Changing a nanobody's loops against a bacterial CRM domain protein

The starting design is a nanobody (VHH) that sits against the helices of a bacterial CRM domain-containing protein, touching it with all three of its CDR loops. The structures and the effects on binding are all predictions, and they may be mistaken.

The target, which may be one domain of the full protein: MTGKERAVFRKQANTLTPIFQIGKGDISDNMVEAVDAALEKRELIKLSVLETAGLSARDAAEMLSAATGSEVIQCIGRKFVLYRKREED

The starting binder: QVQLVESGGGLVQAGGSLRLSCAASRYTGQRLNVAWFRRAPGKEREFVAAIRWVLGSTYYADSVKGRFTISRDHAKNTVSLQMNSLRPEDTAVYYCAISKRARGTLLEEYYDYWGQGTRVTVSA

Computed backbone of the complex, before any changes:
């Protein structure tokens, strides 16, 4: 991903509302599956990390990006944004 | 070109053990689930075991639970299947597969790359 492409996604990310919240349960298999499905539907999603979570937002972003094969577009405060381009059929 | 190479198959007596290995040479893409499937003579291919590459969570078919163990080695870029207490009904060609999806872990249609298979024969 180029810096220009990343900048476009970061602008889009500013208007996103989180659709997942990470709490005490950390990142489960069920969450990985749900995030995978959401990336396939939307390509760009925002998540939040509750103060009760055992993971920092950066660590959660890195773990989920690795588990779903997505890129971390933005990590600010307790929120992060993942991107994964849908594969062509 | 992606190439999955299975090894460790062979002939073994019932009650014996074998360890299958799967190497993904030249694969540089994402791998989110890695699984073993098998096809017995005259039957459809069926799920055996899977592992999430990053999280390490494992999944097993009921017929192999307690007897088979799937494991991964990030350093060697390999997945292994330890098969203990083998039975004649475990006779099949065993296939390694890689998925670029984190969903459909048990479903062969979610697996993108397949090996040629390794034959396991369990004699009575």
């Amino acid at each position: 991903m180029t810096g220009k492409e990343r900048a476009v996604f970061r602008k889009q990310a500013n208007t996103l509302t989180p659709i997942f919240q990470i709490g005490k349960g950390d990142i489960s298999d069920n969450m990985v599956e749900a995030v995978d499905a959401a990336l396939e539907k939307r390509e760009l999603i925002k998540l939040s990390v509750l103060e009760t979570a055992g993971l920092s937002a950066r660590d959660a972003a890195e773990m989920l990006s690795a588990a779903t094969g997505s890129e971390v577009i933005q990590c600010i405060g307790r929120k992060f944004v993942l991107y994964r381009k849908r594969e062509e059929d | 070109q992606v190439q999955l190479v299975e090894s460790g198959g062979g002939l073994v007596q019932a009650g014996g053990s074998l360890r299958l290995s799967c190497a993904a040479s030249r694969y540089t893409g994402q791998r989110l689930n890695v699984a073993w499937f098998r096809r017995a003579p005259g039957k459809e291919r069926e799920f055996v075991a899977a592992i999430r590459w990053v999280l390490g969570s494992t999944y097993y078919a009921d017929s192999v639970k307690g007897r088979f163990t799937i494991s991964r080695d990030h350093a060697k870029n390999t997945v292994s299947l330890q098969m203990n207490s083998l039975r004649p009904e475990d006779t099949a060609v065993y296939y390694c597969a890689i998925s670029k999806r984190a969903r459909g872990t048990l479903l062969e249609e979610y697996y993108d790359y397949w090996g040629q298979g390794t034959r396991v024969t369990v004699s009575a």

Residues are numbered sequentially along each chain, not by an antibody scheme. In the binder's CDR1, Q30 hydrogen-bonds to the backbone of target G69, and L32 rests on target T68. In CDR2, V54 lies against target A66 and A67, and L55 against target M63. Binder R52 forms salt bridges with target D29 and E33, while binder S57 and Y59 hydrogen-bond to that same aspartate. In CDR3, R101 pairs with target E40, and binder A102 and R103 meet target D36.

Each step makes its changes to the binder, beginning from the best design so far.

1. R52K+K100Y sharply reduces predicted binding. Binder R52 had bridged target D29 and E33, whereas binder K100 only grazed target E87. Lysine keeps the charge but lacks arginine's broad guanidinium group, which may be needed to span those acids. The variant has no reliable pose, however, and the tyrosine could also be responsible.

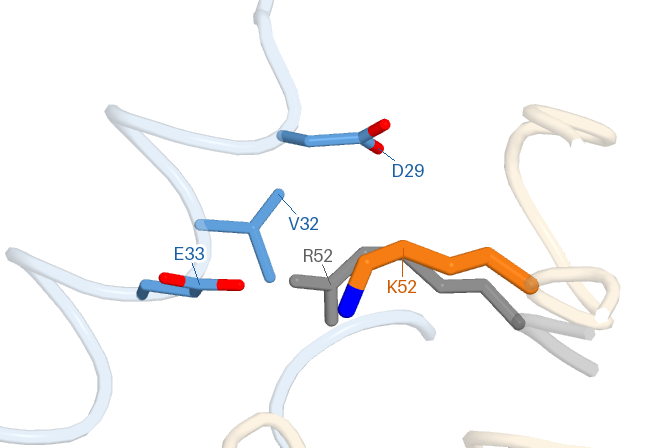
R52K beside target D29, V32 and E33, with the old side chain gray, the new one orange and target residues blue. These views use one predicted model apiece and draw its polar contacts as dashes; a bond that most other predictions lack is treated as absent in the text.

2. With V54I+A102S, predicted affinity falls steeply. Binder V54 had fitted against target A66 and A67, and binder A102 lay close enough to target D36 for a backbone hydrogen bond. Both replacements are a little larger, so crowding is plausible, though no dependable pose emerges to confirm it.

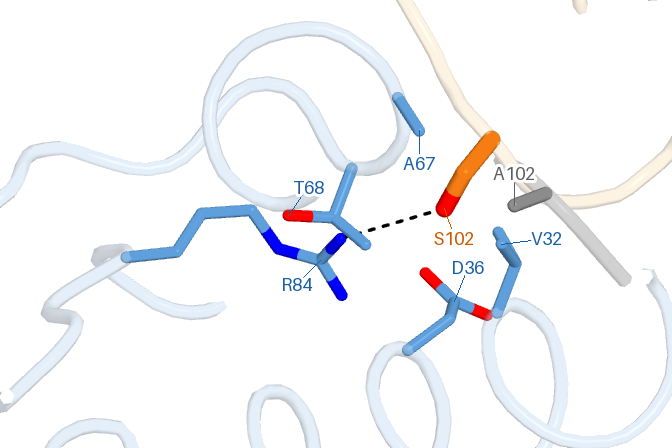
A102S among target V32, D36, A67, T68 and R84.

3. Y59R+T105P reduces predicted binding. The tyrosine had hydrogen-bonded to target D29, and the threonine brushed target E33. Arginine might seem a natural partner for an aspartate, but its shape differs from tyrosine's, and proline could constrain CDR3. With the binder's placement uncertain, either explanation is a guess.

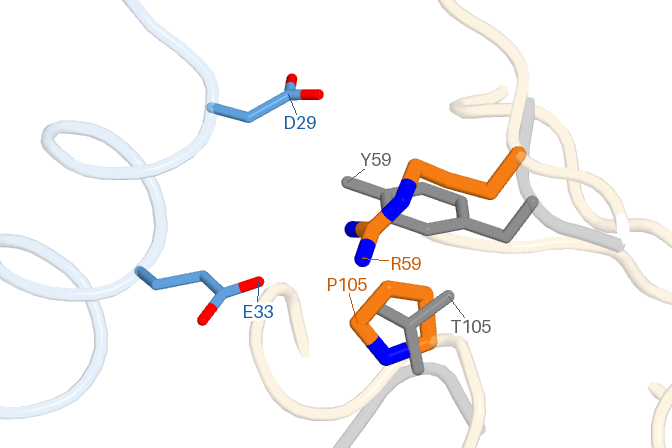
Y59R+T105P with target D29 and E33.

4. R31P+R52N brings a large fall in predicted affinity. Binder R31 had no lasting contact, so suspicion goes first to position 52, where a short, neutral asparagine cannot replace the salt bridges to target D29 and E33. Proline may also distort CDR1, and the pose is too uncertain to tell.

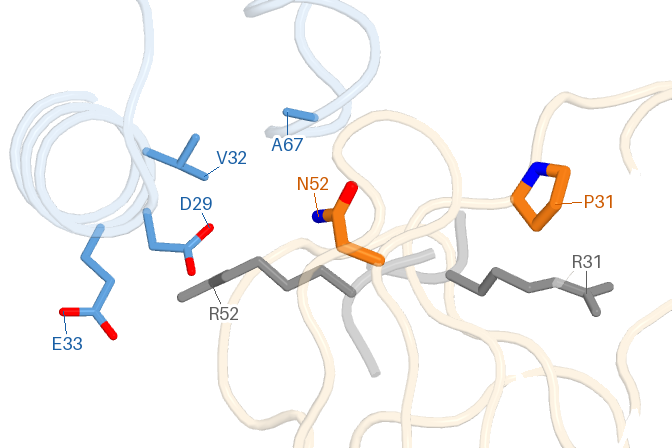
R31P+R52N with target D29, V32, E33 and A67.

5. After S57D+R103K, predicted binding is greatly reduced. Binder S57 had hydrogen-bonded to target D29, so an aspartate there probably sets one negative charge against another. Lysine may also fail to match the way binder R103 lay along target E33, D36 and A37. No convincing pose is found.

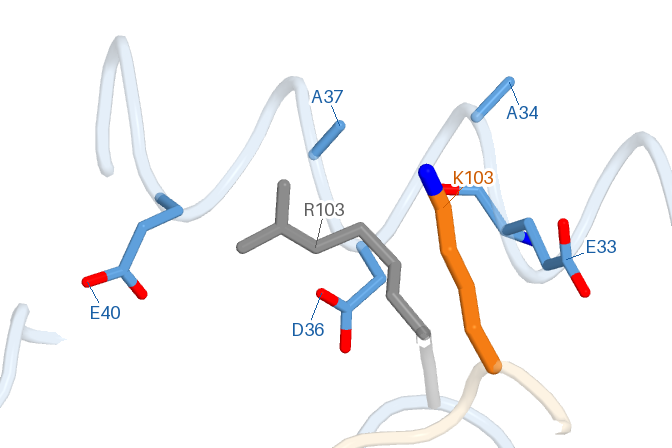
R103K laid onto the earlier design's pose, near target E33, D36, A37 and E40.

6. Q30T+R103S leaves predicted binding essentially unchanged. Binder T30 only skims target G69, losing the backbone hydrogen bond. Serine at 103 gives up the salt bridge to target D36 but hydrogen-bonds to it instead, and binder R101 picks up a salt bridge to that aspartate. This rearrangement may offset the losses. The starting design remains the best design so far.

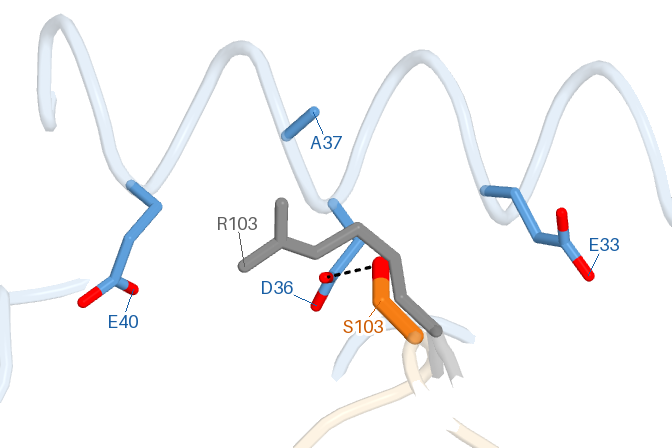
R103S facing target E33, D36, A37 and E40.

7. A102N+R103Y makes predicted affinity fall a long way. Both original residues sat against target D36. Asparagine adds bulk where alanine fitted closely, and tyrosine replaces a flexible cation with a neutral ring. Either might spoil the approach to the aspartate, although the variant cannot be placed with confidence.

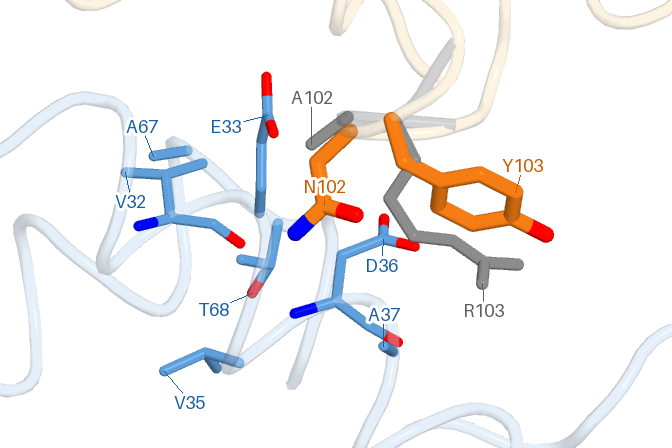
A102N+R103Y overlaid on the earlier pose, with target V32, E33, D36 and A37.

8. With R101N+A102G, predicted binding is much reduced, and the pose becomes uncertain. Asparagine removes the charge that paired with target E40. Glycine removes the methyl group beside target D36 and may loosen the loop whose backbone bonds to it.

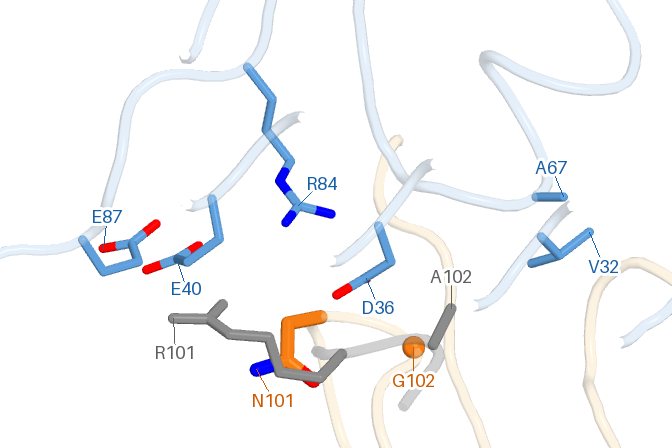
R101N+A102G placed on the earlier pose, with target D36, E40, R84 and E87.

9. R52N+D112S lowers predicted affinity severely. Binder D112 had no steady partner on the target, and the variant gives no trustworthy pose. Since R52N now fares badly alongside a different companion, losing the salt bridges to target D29 and E33 looks like the common cause.

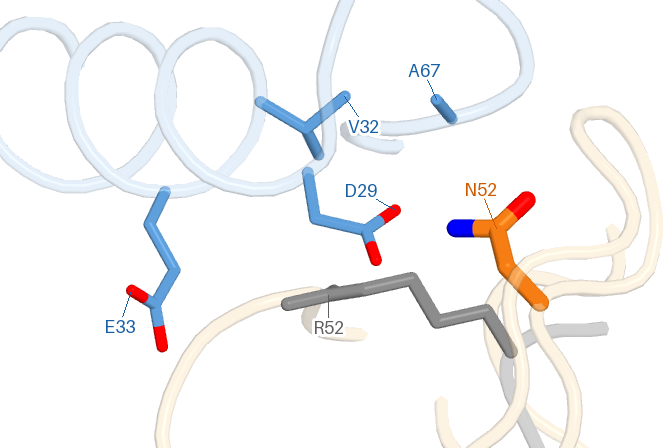
R52N near target D29, V32, E33 and A67.

10. T105I+Y110E improves predicted binding. Neither new side chain touches the target steadily, and the threonine's faint contact with target E33 disappears. Elsewhere, binder L55 shifts from target M63 to target D29 and V32, binder R101 settles against target R84, and binder R103 leaves target A37. The effect may be indirect, through the shape of CDR3, but the contacts do not clearly explain it. Both changes are carried forward.

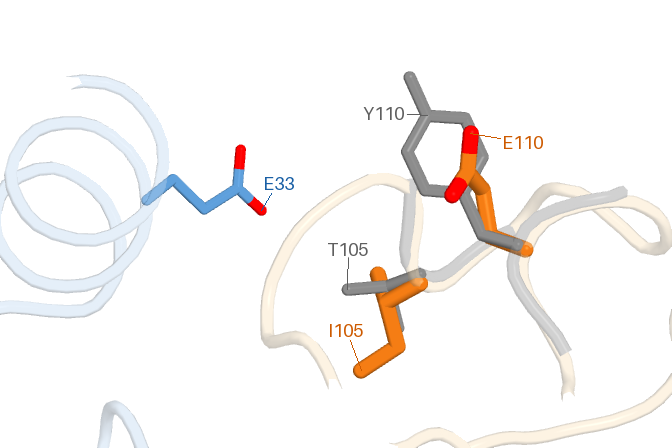
T105I+Y110E with target E33.

11. With R31L+K100R, predicted affinity rises sharply. Binder K100 had no steady contact, but arginine forms a salt bridge with target E87, perhaps helped by its longer reach and broader charged tip. Binder position 31 has no lasting contact before or after, while binder Q30 moves from target G69 to target A66. The new salt bridge is the likeliest explanation, though leucine may contribute. Both changes join the best design so far.

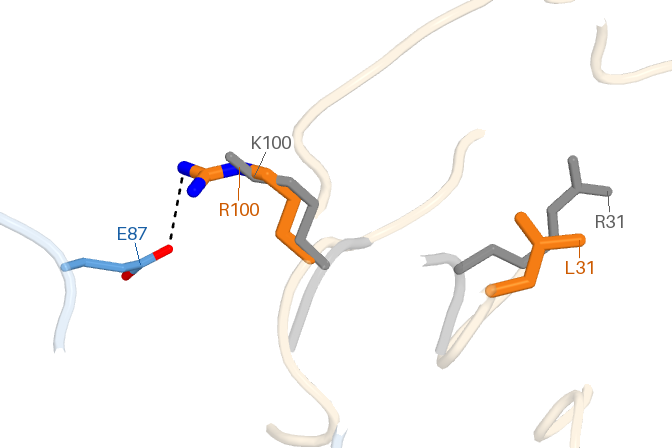
R31L+K100R with target E87.

12. L55I+R103I strongly reduces predicted binding. By now binder R103 forms salt bridges with target D36, E40 and E87, and isoleucine merely rests against target E33 and D36. Binder I55 keeps contact with target D29 but trades target V32 for M63. Binder R101 turns toward target D36 and loses contacts with target R84, K85 and E87. Removing a positive charge from this acidic cluster probably accounts for part of the fall.

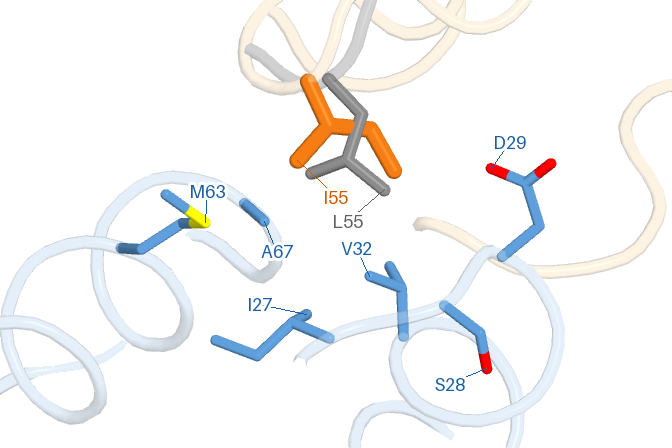
L55I among target I27, D29, V32, M63 and A67.

13. Following R52Y+R100K, predicted affinity falls heavily. Tyrosine still lies against target D29 and hydrogen-bonds to target E33, but it offers neither a countercharge. The restored lysine only grazes target E87. Salt bridges thus vanish from both CDR2 and CDR3, and the two effects cannot be separated.

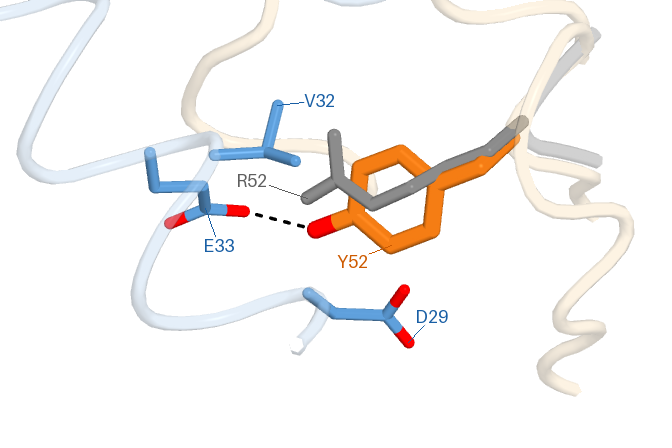
R52Y beside target D29, V32 and E33.

14. R52N+V54L leaves predicted binding far weaker. Asparagine again removes the charge facing target D29 and E33, and leucine may be too long for valine's place on target A66 and A67. Without a reliable pose, and with R52N present, this says little about leucine itself.

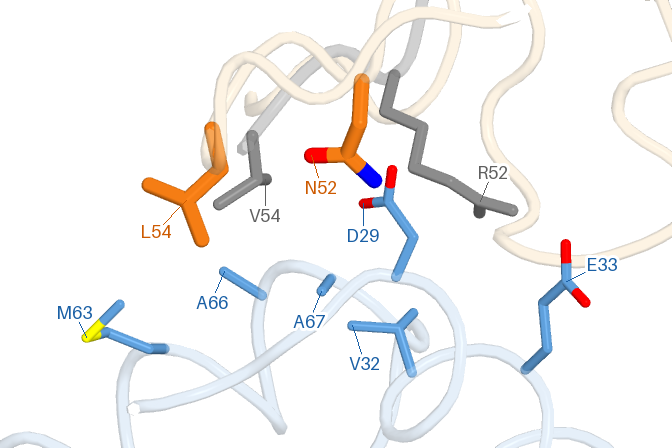
R52N+V54L with target D29, E33, M63, A66 and A67.

15. V54N+A102R causes a steep drop in predicted affinity. The binder adopts a different pose, in which polar N54 has left the nonpolar patch at target A66 and A67. Binder R102 abandons alanine's partner, target D36, to lie against target R84 and form a salt bridge with target E87. A new ion pair apparently does not make up for the original fit.

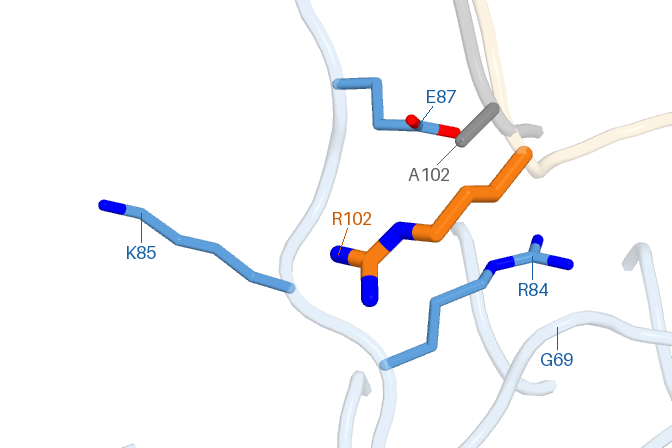
A102R with the old binder laid onto the new pose, near target G69, R84, K85 and E87.

16. With Q30L+L32Q, predicted binding is greatly reduced. Binder position 30 loses its contact with target A66. Binder Q32 stays on target T68 and hydrogen-bonds to the backbone of target A66 and T68, while binder R101 loses its bond to the backbone of target K85. Burying an amide means stripping water from it, a cost the new hydrogen bonds may not repay.

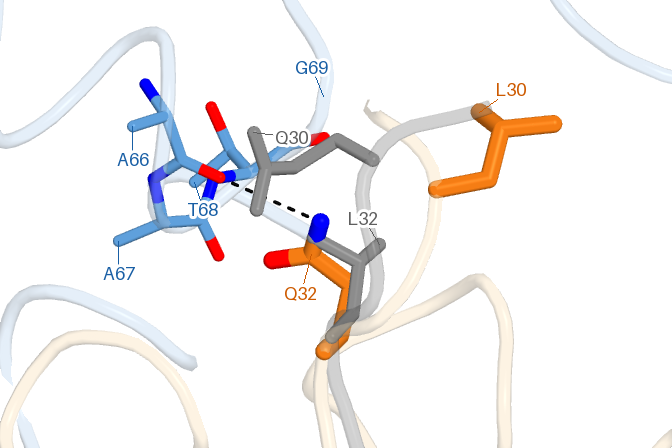
Q30L+L32Q with target A66, A67, T68 and G69.

17. G29F+R52N sends predicted affinity far lower, with no dependable pose. Binder G29 had no steady contact, though a bulky ring there could reshape CDR1. Every pairing of R52N so far has fared badly, which points to the lost arginine even though it is never changed alone.

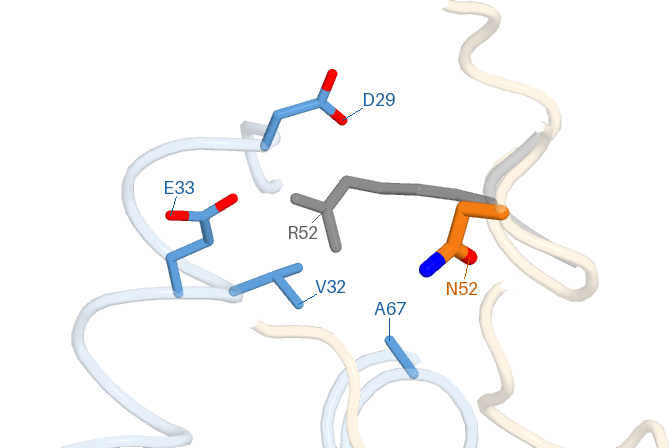
R52N superimposed on the earlier pose, with target D29, V32, E33 and A67.

18. Q30N+R103K reduces predicted binding by a wide margin. The shorter amide at binder position 30 touches target G69 instead of A66. Lysine retains the positive charge, yet only brushes target E33 and D36, making none of arginine's salt bridges. Binder R101 also loses contacts with target K85 and E87. This suggests that charge alone is not enough at binder position 103.

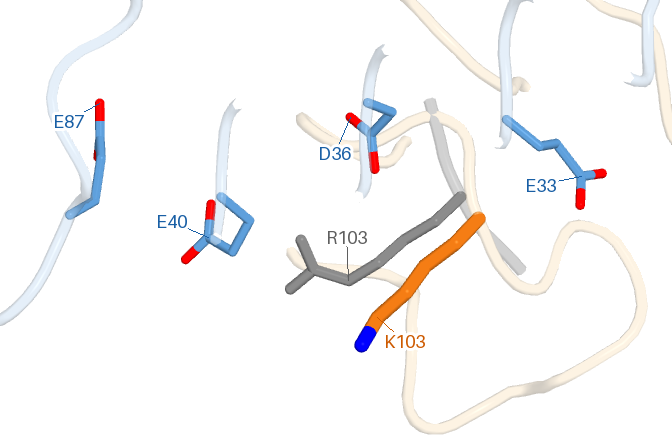
R103K near target E33, D36, E40 and E87.

19. After R101N+A102D, predicted affinity falls sharply. Binder R101 had formed salt bridges with target E40 and E87 and bonded to the backbone of target K85. Asparagine removes that charge, while the new aspartate would sit next to target D36. Lost attraction and added repulsion are both plausible, though the pose is unresolved.

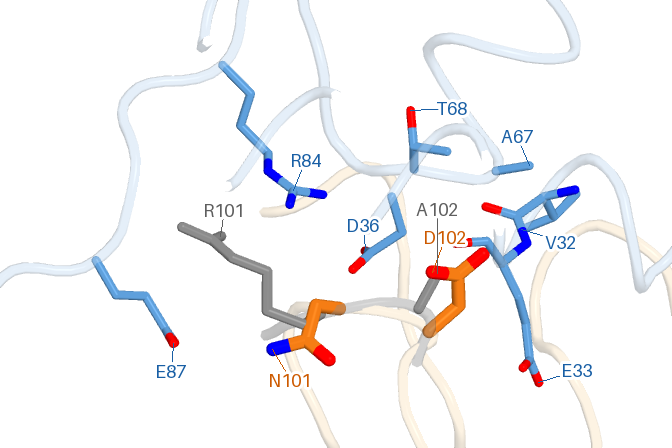
R101N+A102D set on the earlier pose, with target E33, D36, R84 and E87.

The best design overall comes from step 11 and carries R31L+K100R+T105I+Y110E. Its predicted binding is greatly improved over the start, and its interface is modelled with confidence.

Its sequence: QVQLVESGGGLVQAGGSLRLSCAASRYTGQLLNVAWFRRAPGKEREFVAAIRWVLGSTYYADSVKGRFTISRDHAKNTVSLQMNSLRPEDTAVYYCAISRRARGILLEEEYDYWGQGTRVTVSA

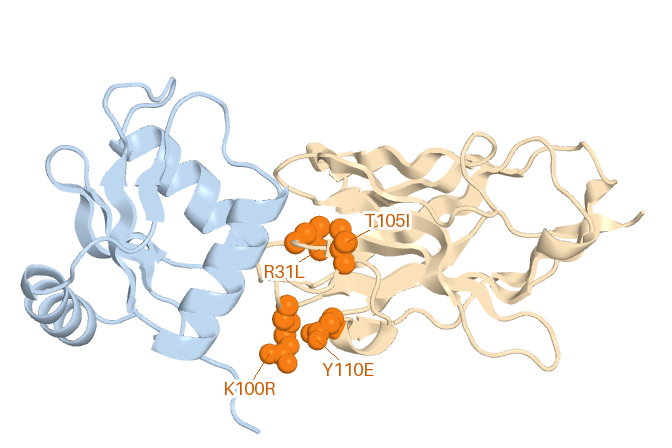
The whole final complex, with the target pale blue, the binder pale orange and the side chains that differ from the start as orange spheres.

Against this target, the predictions favor arginines facing the acidic surface. Binder R52 serves target D29 and E33, supported by hydrogen bonds from binder S57 and Y59 to the aspartate. Binder R100, R101 and R103 together cover target D36, E40 and E87, despite the nearby positive charge of target R84. Among them, a small alanine at binder position 102 appears to let the backbone reach target D36.

The predictions also favor modest nonpolar side chains alongside these charges: binder L32 on target T68 and G69, binder V54 on target A66 and A67, and binder L55 by target V32. Binder L31, I105 and E110 belong to the best design without steady target contacts. Because all changes come in pairs, each single-position preference is an inference.

The changes to avoid, as modelled, are acids next to target D29 or D36, larger or more polar residues at binder positions 54 and 102, and lysine or neutral replacements for the interface arginines. The one tolerated exception is serine at binder position 103 in the starting design, where it still hydrogen-bonds to target D36 and a neighboring arginine takes over the salt bridge.